Substitutions in a minibinder against a bacterial DUF6504 protein

The surface that this binder covers is an exposed beta strand of a bacterial DUF6504 domain-containing protein, together with part of the neighbouring strand and a nearby loop. It offers free backbone groups, several hydrophobic side chains and some positive charge. The binder is a 77-residue minibinder. All structures and binding outcomes described here are computed, not measured.

Target sequence, possibly one domain of the protein: MVVTIEEQIKVAAVFGGGKVLPRWFVWRGKKYTIAEITYTWKDKEGKETRHHYAVTDGINLYELCYMEHDMSWYLASVEIEGR

Starting binder sequence: DEEEEIEEIFEDAAEILREMLKESPDVKLGWKPMPNGKAAIYLFDGDEYFAISPVPAKDAKKVVKELAEFALEELSQ

The two are predicted to dock like this:
Amino acid sequence: MVVTIEEQIKVAAVFGGGKVLPRWFVWRGKKYTIAEITYTWKDKEGKETRHHYAVTDGINLYELCYMEHDMSWYLASVEIEGR
Amino acid sequence: DEEEEIEEIFEDAAEILREMLKESPDVKLGWKPMPNGKAAIYLFDGDEYFAISPVPAKDAKKVVKELAEFALEELSQ
Repeated sequence: MVVTIEEQIKVAAVFGGGKVLPRWFVWRGKKYTIAEITYTWKDKEGKETRHHYAVTDGINLYELCYMEHDMSWYLASVEIEGR
Repeated sequence: DEEEEIEEIFEDAAEILREMLKESPDVKLGWKPMPNGKAAIYLFDGDEYFAISPVPAKDAKKVVKELAEFALEELSQ
């Protein structure tokens, strides 16, 4: 089940080689360590370039979105395994 | 002046970072003003930047400690 969130989050990331790689994020007071980035894509809307990351913390799948313009990050969605 | 406050926070933070990053002497602290009274704070090791997403200037010192811990983890593998 995919739950739409669309909340701004705090993210620690590494920038290099033309890439931005998130390592952990904080959402609603809890820290999530990213175990794996499973898929990435980017799009462009006007002046905004958005980088999307499908990531897992070993429990759930999360979609993170990075906004190049102001370096902000959003949690777009969470996919909860049906259990 | 808001800019002078940020400079002071940055100087205090540099001292904290120097102590935490003794094993990584080439790492440099930087910051950049962002929209809405926020600052982007980063560490550069000559190759990569380690950054936490922008925060209000008043939170800069706390974020610098978090950033140093993050960078130490990444540099130690």

The binder lays its third strand alongside the target's, with Tyr49, Ala51 and the following loop residue Ser53 forming backbone hydrogen bonds to target Phe15, Ala13 and Val11, respectively. Binder Glu48, Phe50 and Ile52, with Glu66, Phe70 and Glu74 from the second helix, cover target Lys10, Ala12, Val14, Arg23 and Trp24. Binder Met34, Ala40 and Pro54 gather around target Met71.

Each trial makes substitutions in the best binder so far, called the template, and is compared with it. The starting design is the first template.

A first look at Glu48Leu + Ser53Asn + Phe70Glu + Glu74Leu suggests that it greatly hurts predicted binding. The variant cannot be placed reliably on the target, so its contacts are unknown. In the template, Glu48 touches target Val14, Ser53 bonds to target Val11, and Phe70 and Glu74 both meet target Arg23. Losing an aromatic ring and a salt bridge together could be costly, but no single substitution can be blamed.

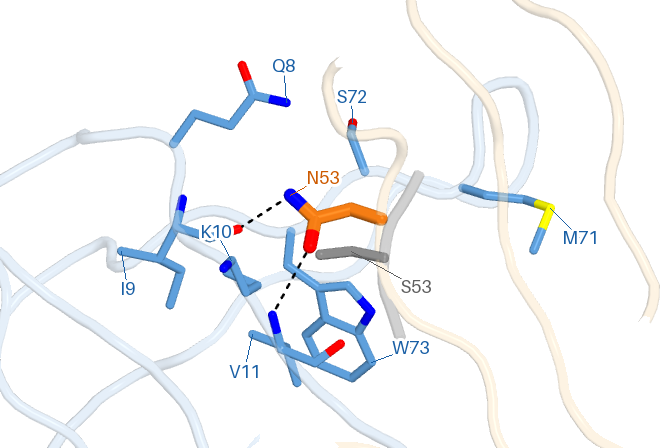
Ser53Asn near target Lys10, Val11 and Met71, with the old side chain in gray, the new one in orange and target residues in blue. These views use one predicted model apiece and draw its polar contacts as dashes; a bond that most other predictions lack is treated as absent in the text.

In the Lys38Tyr + Glu74Gly variant, predicted recognition of the target is far poorer than in the template. Position 38, on the second strand, only grazes target Gln8 with either side chain. Glycine at 74 gives up the salt bridge to target Arg23 and the contact with Val14, and may also weaken the helix. Binder Ser53 trades a hydrogen bond to the target's Val11 backbone for one to Met71, suggesting a shifted fit.

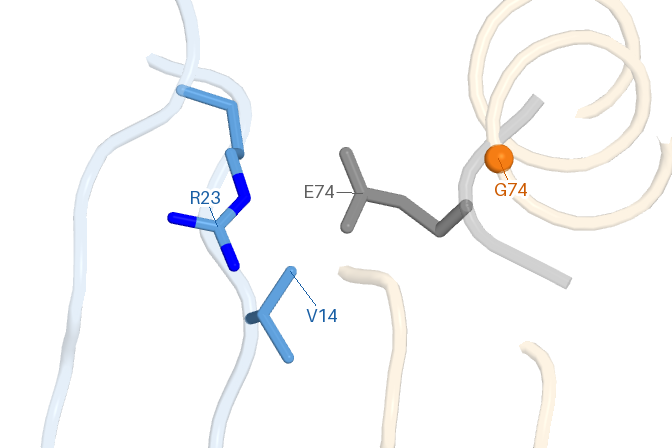
Glu74Gly beside target Val14 and Arg23.

Should Phe50Thr + Ser53Glu be made, recognition is expected to deteriorate sharply. No dependable complex emerges. Threonine offers much less hydrophobic surface than the ring that lay against target Val14, and glutamate cannot donate the hydrogen bond that serine's hydroxyl gave to the target's Val11 backbone. Either change could contribute.

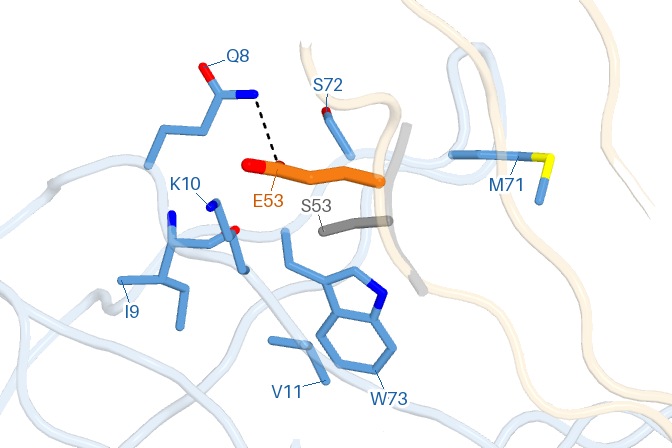
Ser53Glu near target Lys10, Val11 and Met71.

With the template as the baseline, Ala40Gly + Ala51Val + Glu66Lys + Glu74Ile greatly lowers predicted affinity. The binder's position becomes uncertain. The template's alanines fit against target Met71 and Phe15, where glycine may leave a gap and valine may crowd. Both glutamates that pair with target Lys10 and Arg23 are removed as well.

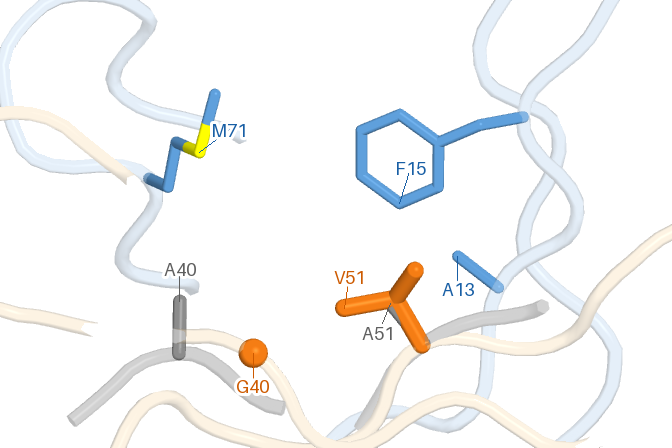
Ala51Val and Ala40Gly with target Ala13, Phe15 and Met71.

On a quick pass, Ala14Leu + Leu17Val + Ser53Thr + Lys65Arg seems to help predicted binding. Thr53 keeps serine's hydrogen bonds to target Val11 and adds contact with target Lys10, as suits a side chain with the same hydroxyl and an extra methyl group. Helical positions 14, 17 and 65 make no lasting target contact before or after. Threonine offers the most visible explanation, but the gain belongs to the whole set. This variant becomes the template.

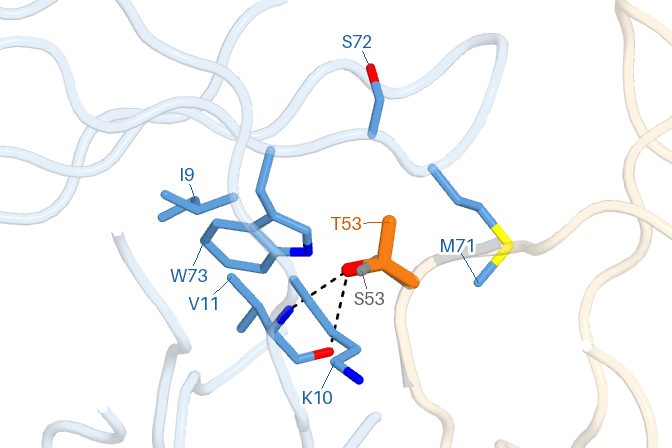
Ser53Thr near target Lys10, Val11 and Met71.

In the Phe70Tyr variant, modelled recognition falls far below that of the template. Phe70 reaches from the second helix to target Ala12, Ala13 and Arg23, and adding just a hydroxyl leaves no trustworthy placement. The ring may occupy a snug site where an extra polar group is hard to accommodate.

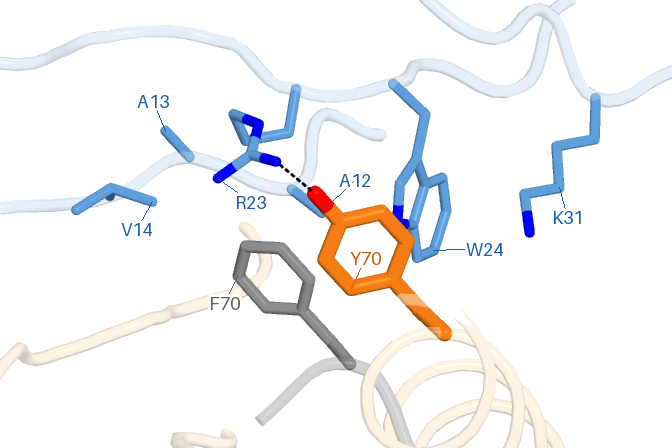
Phe70Tyr with target Ala12, Ala13, Arg23 and Trp24.

Should Phe50Leu + Phe70Tyr be made, predicted recognition will drop steeply. Here a complex can be examined. Tyr70 hydrogen-bonds to target Arg23 and touches Trp24, while Leu50 spreads beyond target Val14 to Ala12, Ala13, Arg23 and Trp24. New hydrogen bonds also reach target Gln8 and Met71. However, binder Met34, Ala40 and Ile52 lose their contacts with target Asp70, Met71 and Lys10, respectively. The new interactions appear to come from a less favorable seating of the binder.

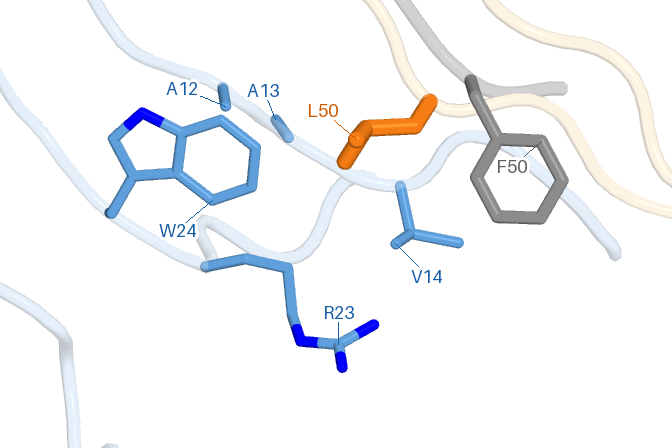
Phe50Leu with target Ala12, Ala13, Val14, Arg23 and Trp24.

Relative to the template, Tyr49Ser lowers predicted affinity by a wide margin. The complex is too uncertain to read. Tyr49 forms a backbone hydrogen bond with target Phe15, which serine could in principle keep, so the side chain evidently matters. A larger residue may help hold the strand in shape or shield the pairing from water.

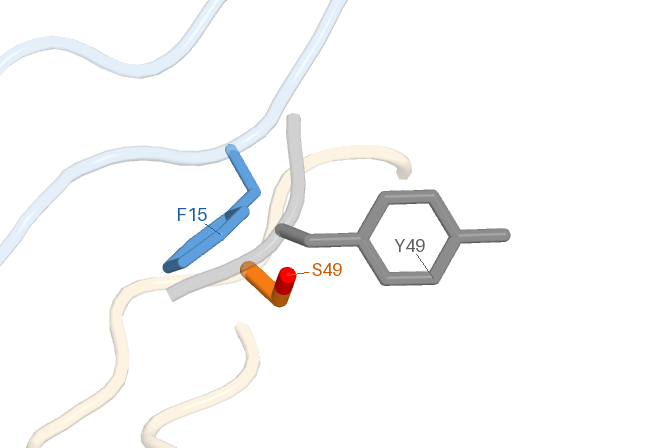
Tyr49Ser beside target Phe15.

At first pass, Phe70Val seems to hurt modelled binding badly. Again the binder finds no reliable position. Valine is hydrophobic but short, and probably cannot span the distance to target Ala12, Ala13 and Arg23. Taken with the tyrosine result, this suggests that the site selects for shape as well as hydrophobicity.

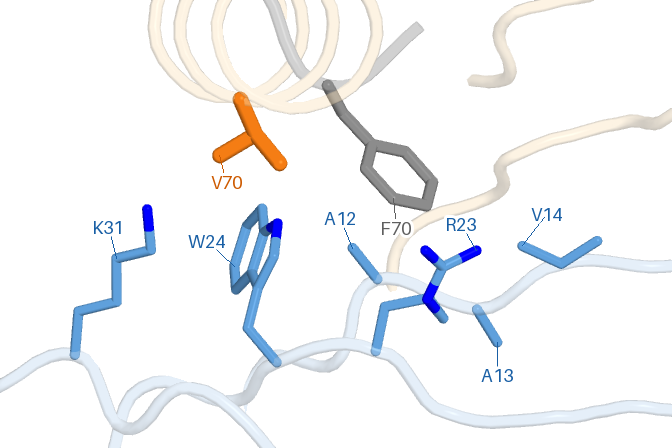
Phe70Val with target Ala12, Ala13, Arg23 and Trp24.

In the Phe50Leu + Ile52Val variant, computed recognition is much poorer than in the template. Leu50 again spreads across the target's strands, while the shorter Val52 keeps target Ala12 but loses Lys10 and Trp24. Binder Asp59 and Leu67 pick up those partners, yet binder Met34, Pro35 and Ala40 come away from target Asp70 and Met71. Both Leu50 variants thus loosen the same flank, although leucine is never tested alone.

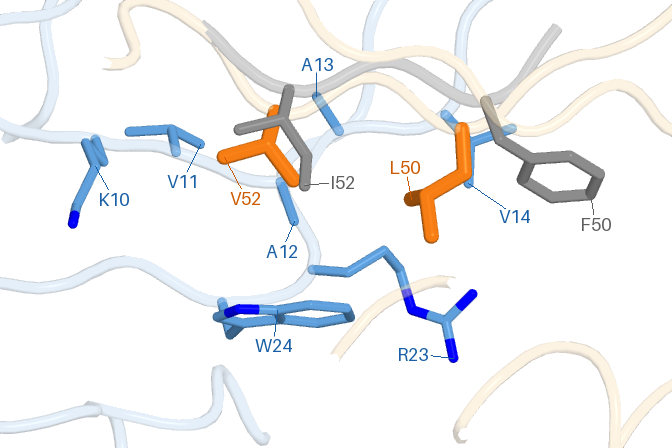
Phe50Leu and Ile52Val with target Lys10, Ala12, Val14 and Trp24.

Should Ala51Val + Ile52Asp + Pro54Ala + Glu66Val be made, recognition is predicted to deteriorate greatly. No credible arrangement is found. Aspartate puts a charge where Ile52 lay against target Ala12 and Trp24, a plausible penalty. The set also enlarges the residue facing target Phe15, removes the proline beside target Met71 and deletes the salt bridge to target Lys10, so the causes cannot be separated.

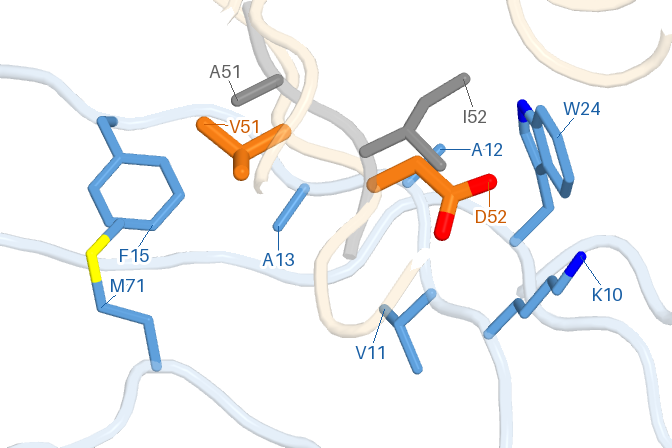
Ala51Val and Ile52Asp with target Lys10, Ala12, Phe15 and Trp24.

Taking the template as the baseline, Tyr42Met + Pro56Lys raises predicted affinity. Position 42 lies in the second strand and position 56 in the loop after the third, and neither holds a steady contact with the target before or after. The contacts do not explain the gain, which may arise within the binder's own fold. Both substitutions join the template.

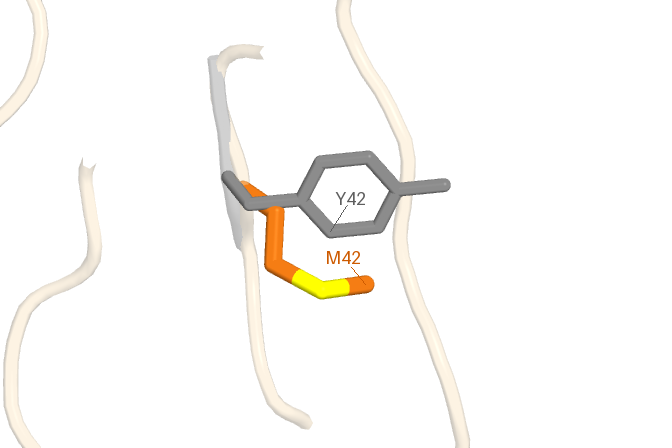
Tyr42Met, with no target residue close enough to be drawn.

A quick look at Thr53Ala + Pro54Lys points to a large loss of predicted binding. The complex becomes ill defined. Alanine lacks the hydroxyl that bonds to target Val11 and has less surface to offer target Lys10. Lysine replaces a rigid ring beside target Met71 with a flexible, charged chain. Together they may unfasten this end of the strand pairing.

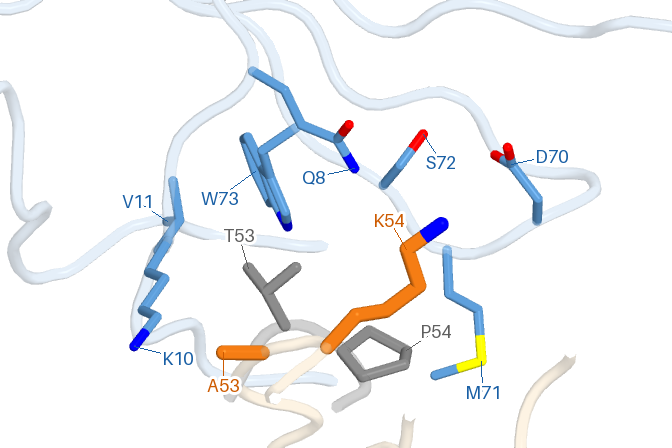
Thr53Ala and Pro54Lys near target Lys10, Val11, Asp70 and Met71.

In the Ile52Met + Phe70Ile variant, predicted recognition is poorer than in the template. Met52 preserves isoleucine's contacts with target Lys10, Ala12 and Trp24, but Ile70 makes no lasting target contact. Binder Phe50 leaves target Val14 for Ala12 and Arg23, apparently filling part of the vacated space, while binder Thr53 and Glu74 lose their packing against target Lys10 and Val14. That partial compensation may explain why the drop is milder than with Phe70Val.

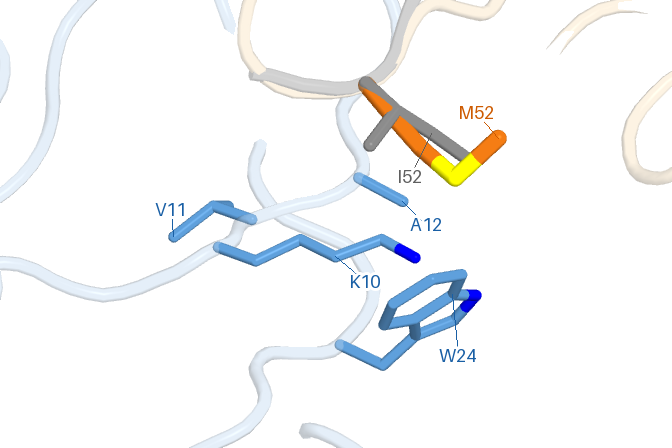
Ile52Met with target Lys10, Val11, Ala12 and Trp24.

Should Tyr49Ser + Phe50Lys + Ile52Phe + Phe70Tyr be made, modelled recognition will fall sharply. The binder has no convincing placement. Tyr49Ser and Phe70Tyr were each unfavorable alone, so little can be learned about the others, which put a charge by target Val14 and a bulky ring by target Ala12 and Trp24.

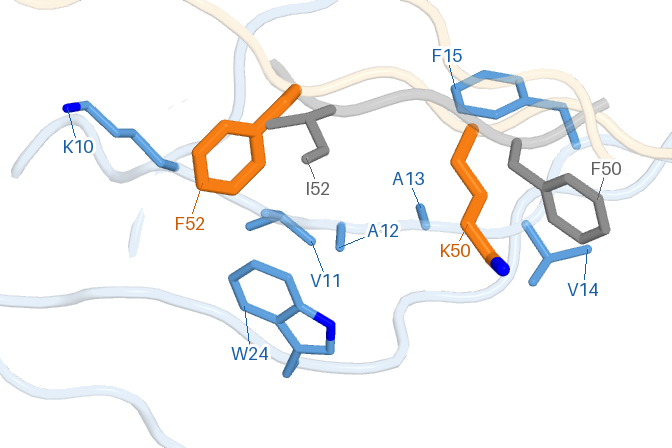
Ile52Phe and Phe50Lys with target Lys10, Ala12, Val14 and Trp24.

Against the template, Ala13Leu raises computed affinity. This position in the binder's first helix has no persistent target contact as either residue, so the interface gives no direct explanation. Leucine favors helices and may improve the binder's internal packing. The substitution is carried forward into the template.

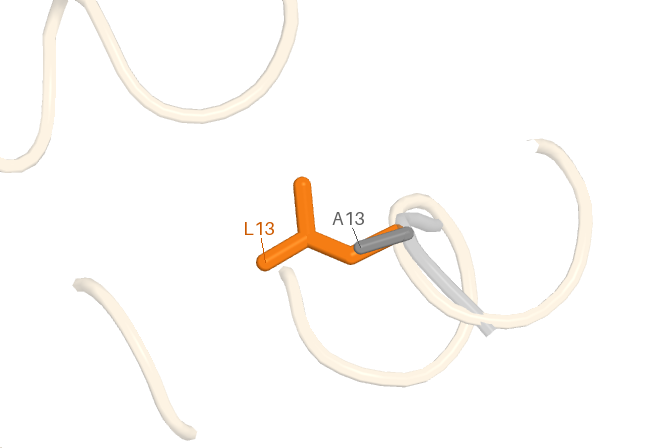
Ala13Leu in the binder, with no target residue near enough to be shown.

On a quick pass, Lys32Leu + Asn36Tyr + Tyr49Gln + Glu66Lys seems very harmful to predicted binding. Positions 32 and 36 lose their faint contacts with target Met71 and Asp70. Gln49 retains both the backbone bond and the packing with target Phe15, so those contacts do not need a ring. Lys66 loses the salt bridge to target Lys10 and may repel it. Binder Met42 now reaches target Phe15 and Met71, but binder Thr53 and Pro54 lose some of their usual contacts, suggesting that the loop slips.

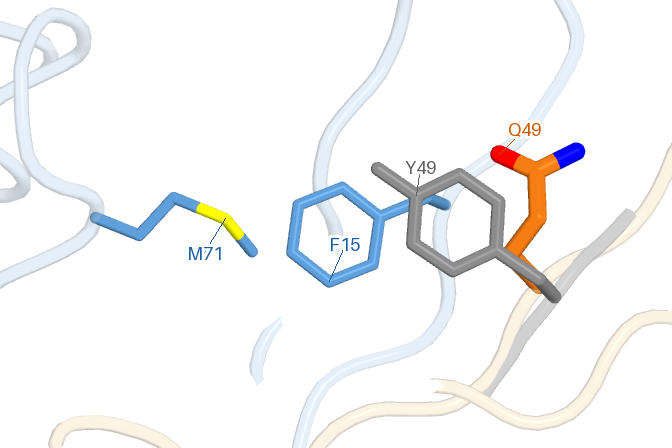
Tyr49Gln with target Phe15 and Met71.

In the Ala40Thr + Glu66Lys variant, predicted recognition is far below the template's. Thr40 only brushes target Met71, where alanine sat closely, and binder Met34 loses target Asp70 and Met71. The salt bridge to target Lys10 disappears again, and binder Pro54 takes over from Thr53 in touching that lysine. Crowding and charge reversal are both plausible causes.

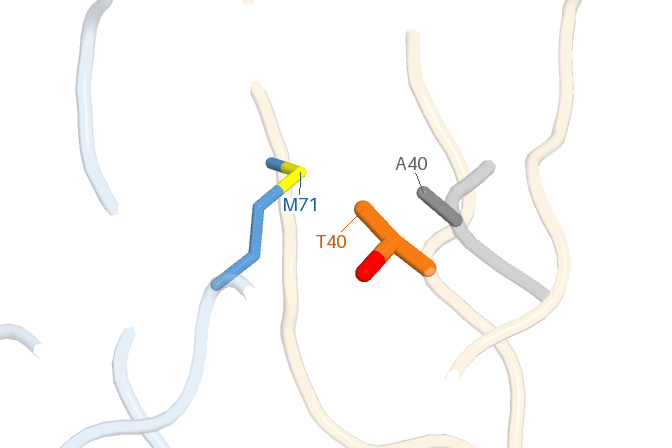
Ala40Thr beside target Met71.

The best design overall is the template produced by the Ala13Leu trial. It carries Ala13Leu + Ala14Leu + Leu17Val + Tyr42Met + Ser53Thr + Pro56Lys + Lys65Arg, has a confidently modelled interface, and is predicted to bind far better than the starting design. Of the substituted residues, only Thr53 steadily touches the target.

Final binder sequence: DEEEEIEEIFEDLLEIVREMLKESPDVKLGWKPMPNGKAAIMLFDGDEYFAITPVKAKDAKKVVRELAEFALEELSQ

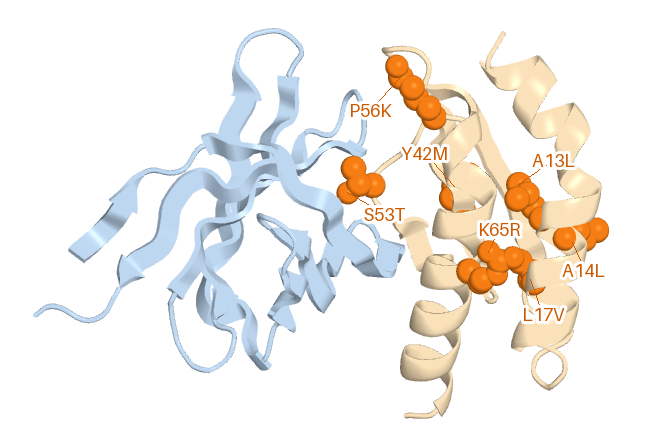
The whole final complex, with the target in pale blue, the binder in pale orange and the side chains that differ from the start as orange spheres.

For this target, the predictions favor a binder strand that pairs with target Val11, Ala13 and Phe15. Along it, they favor a large side chain at binder position 49, phenylalanine at 50 against target Val14, alanine at 51, and a hydrophobic residue of isoleucine's reach at 52 against target Ala12 and Trp24. A small hydroxyl-bearing residue suits 53, with threonine in the best design. From the helix, they favor phenylalanine at 70, flanked by glutamates at 66 and 74 that pair with target Lys10 and Arg23. Binder Met34, Pro35, Ala40 and Pro54 complete the fit against the target's His69 to Met71 stretch.

The clearest things to avoid, each tested alone, are serine at binder position 49 and tyrosine or valine at 70. Evidence from combined substitutions also argues against removing either salt bridge, putting charges at 50 or 52, and resizing Ala40 or Ala51. The predictions favor preserving this interface and seeking gains through conservative changes at its edge or in the supporting fold.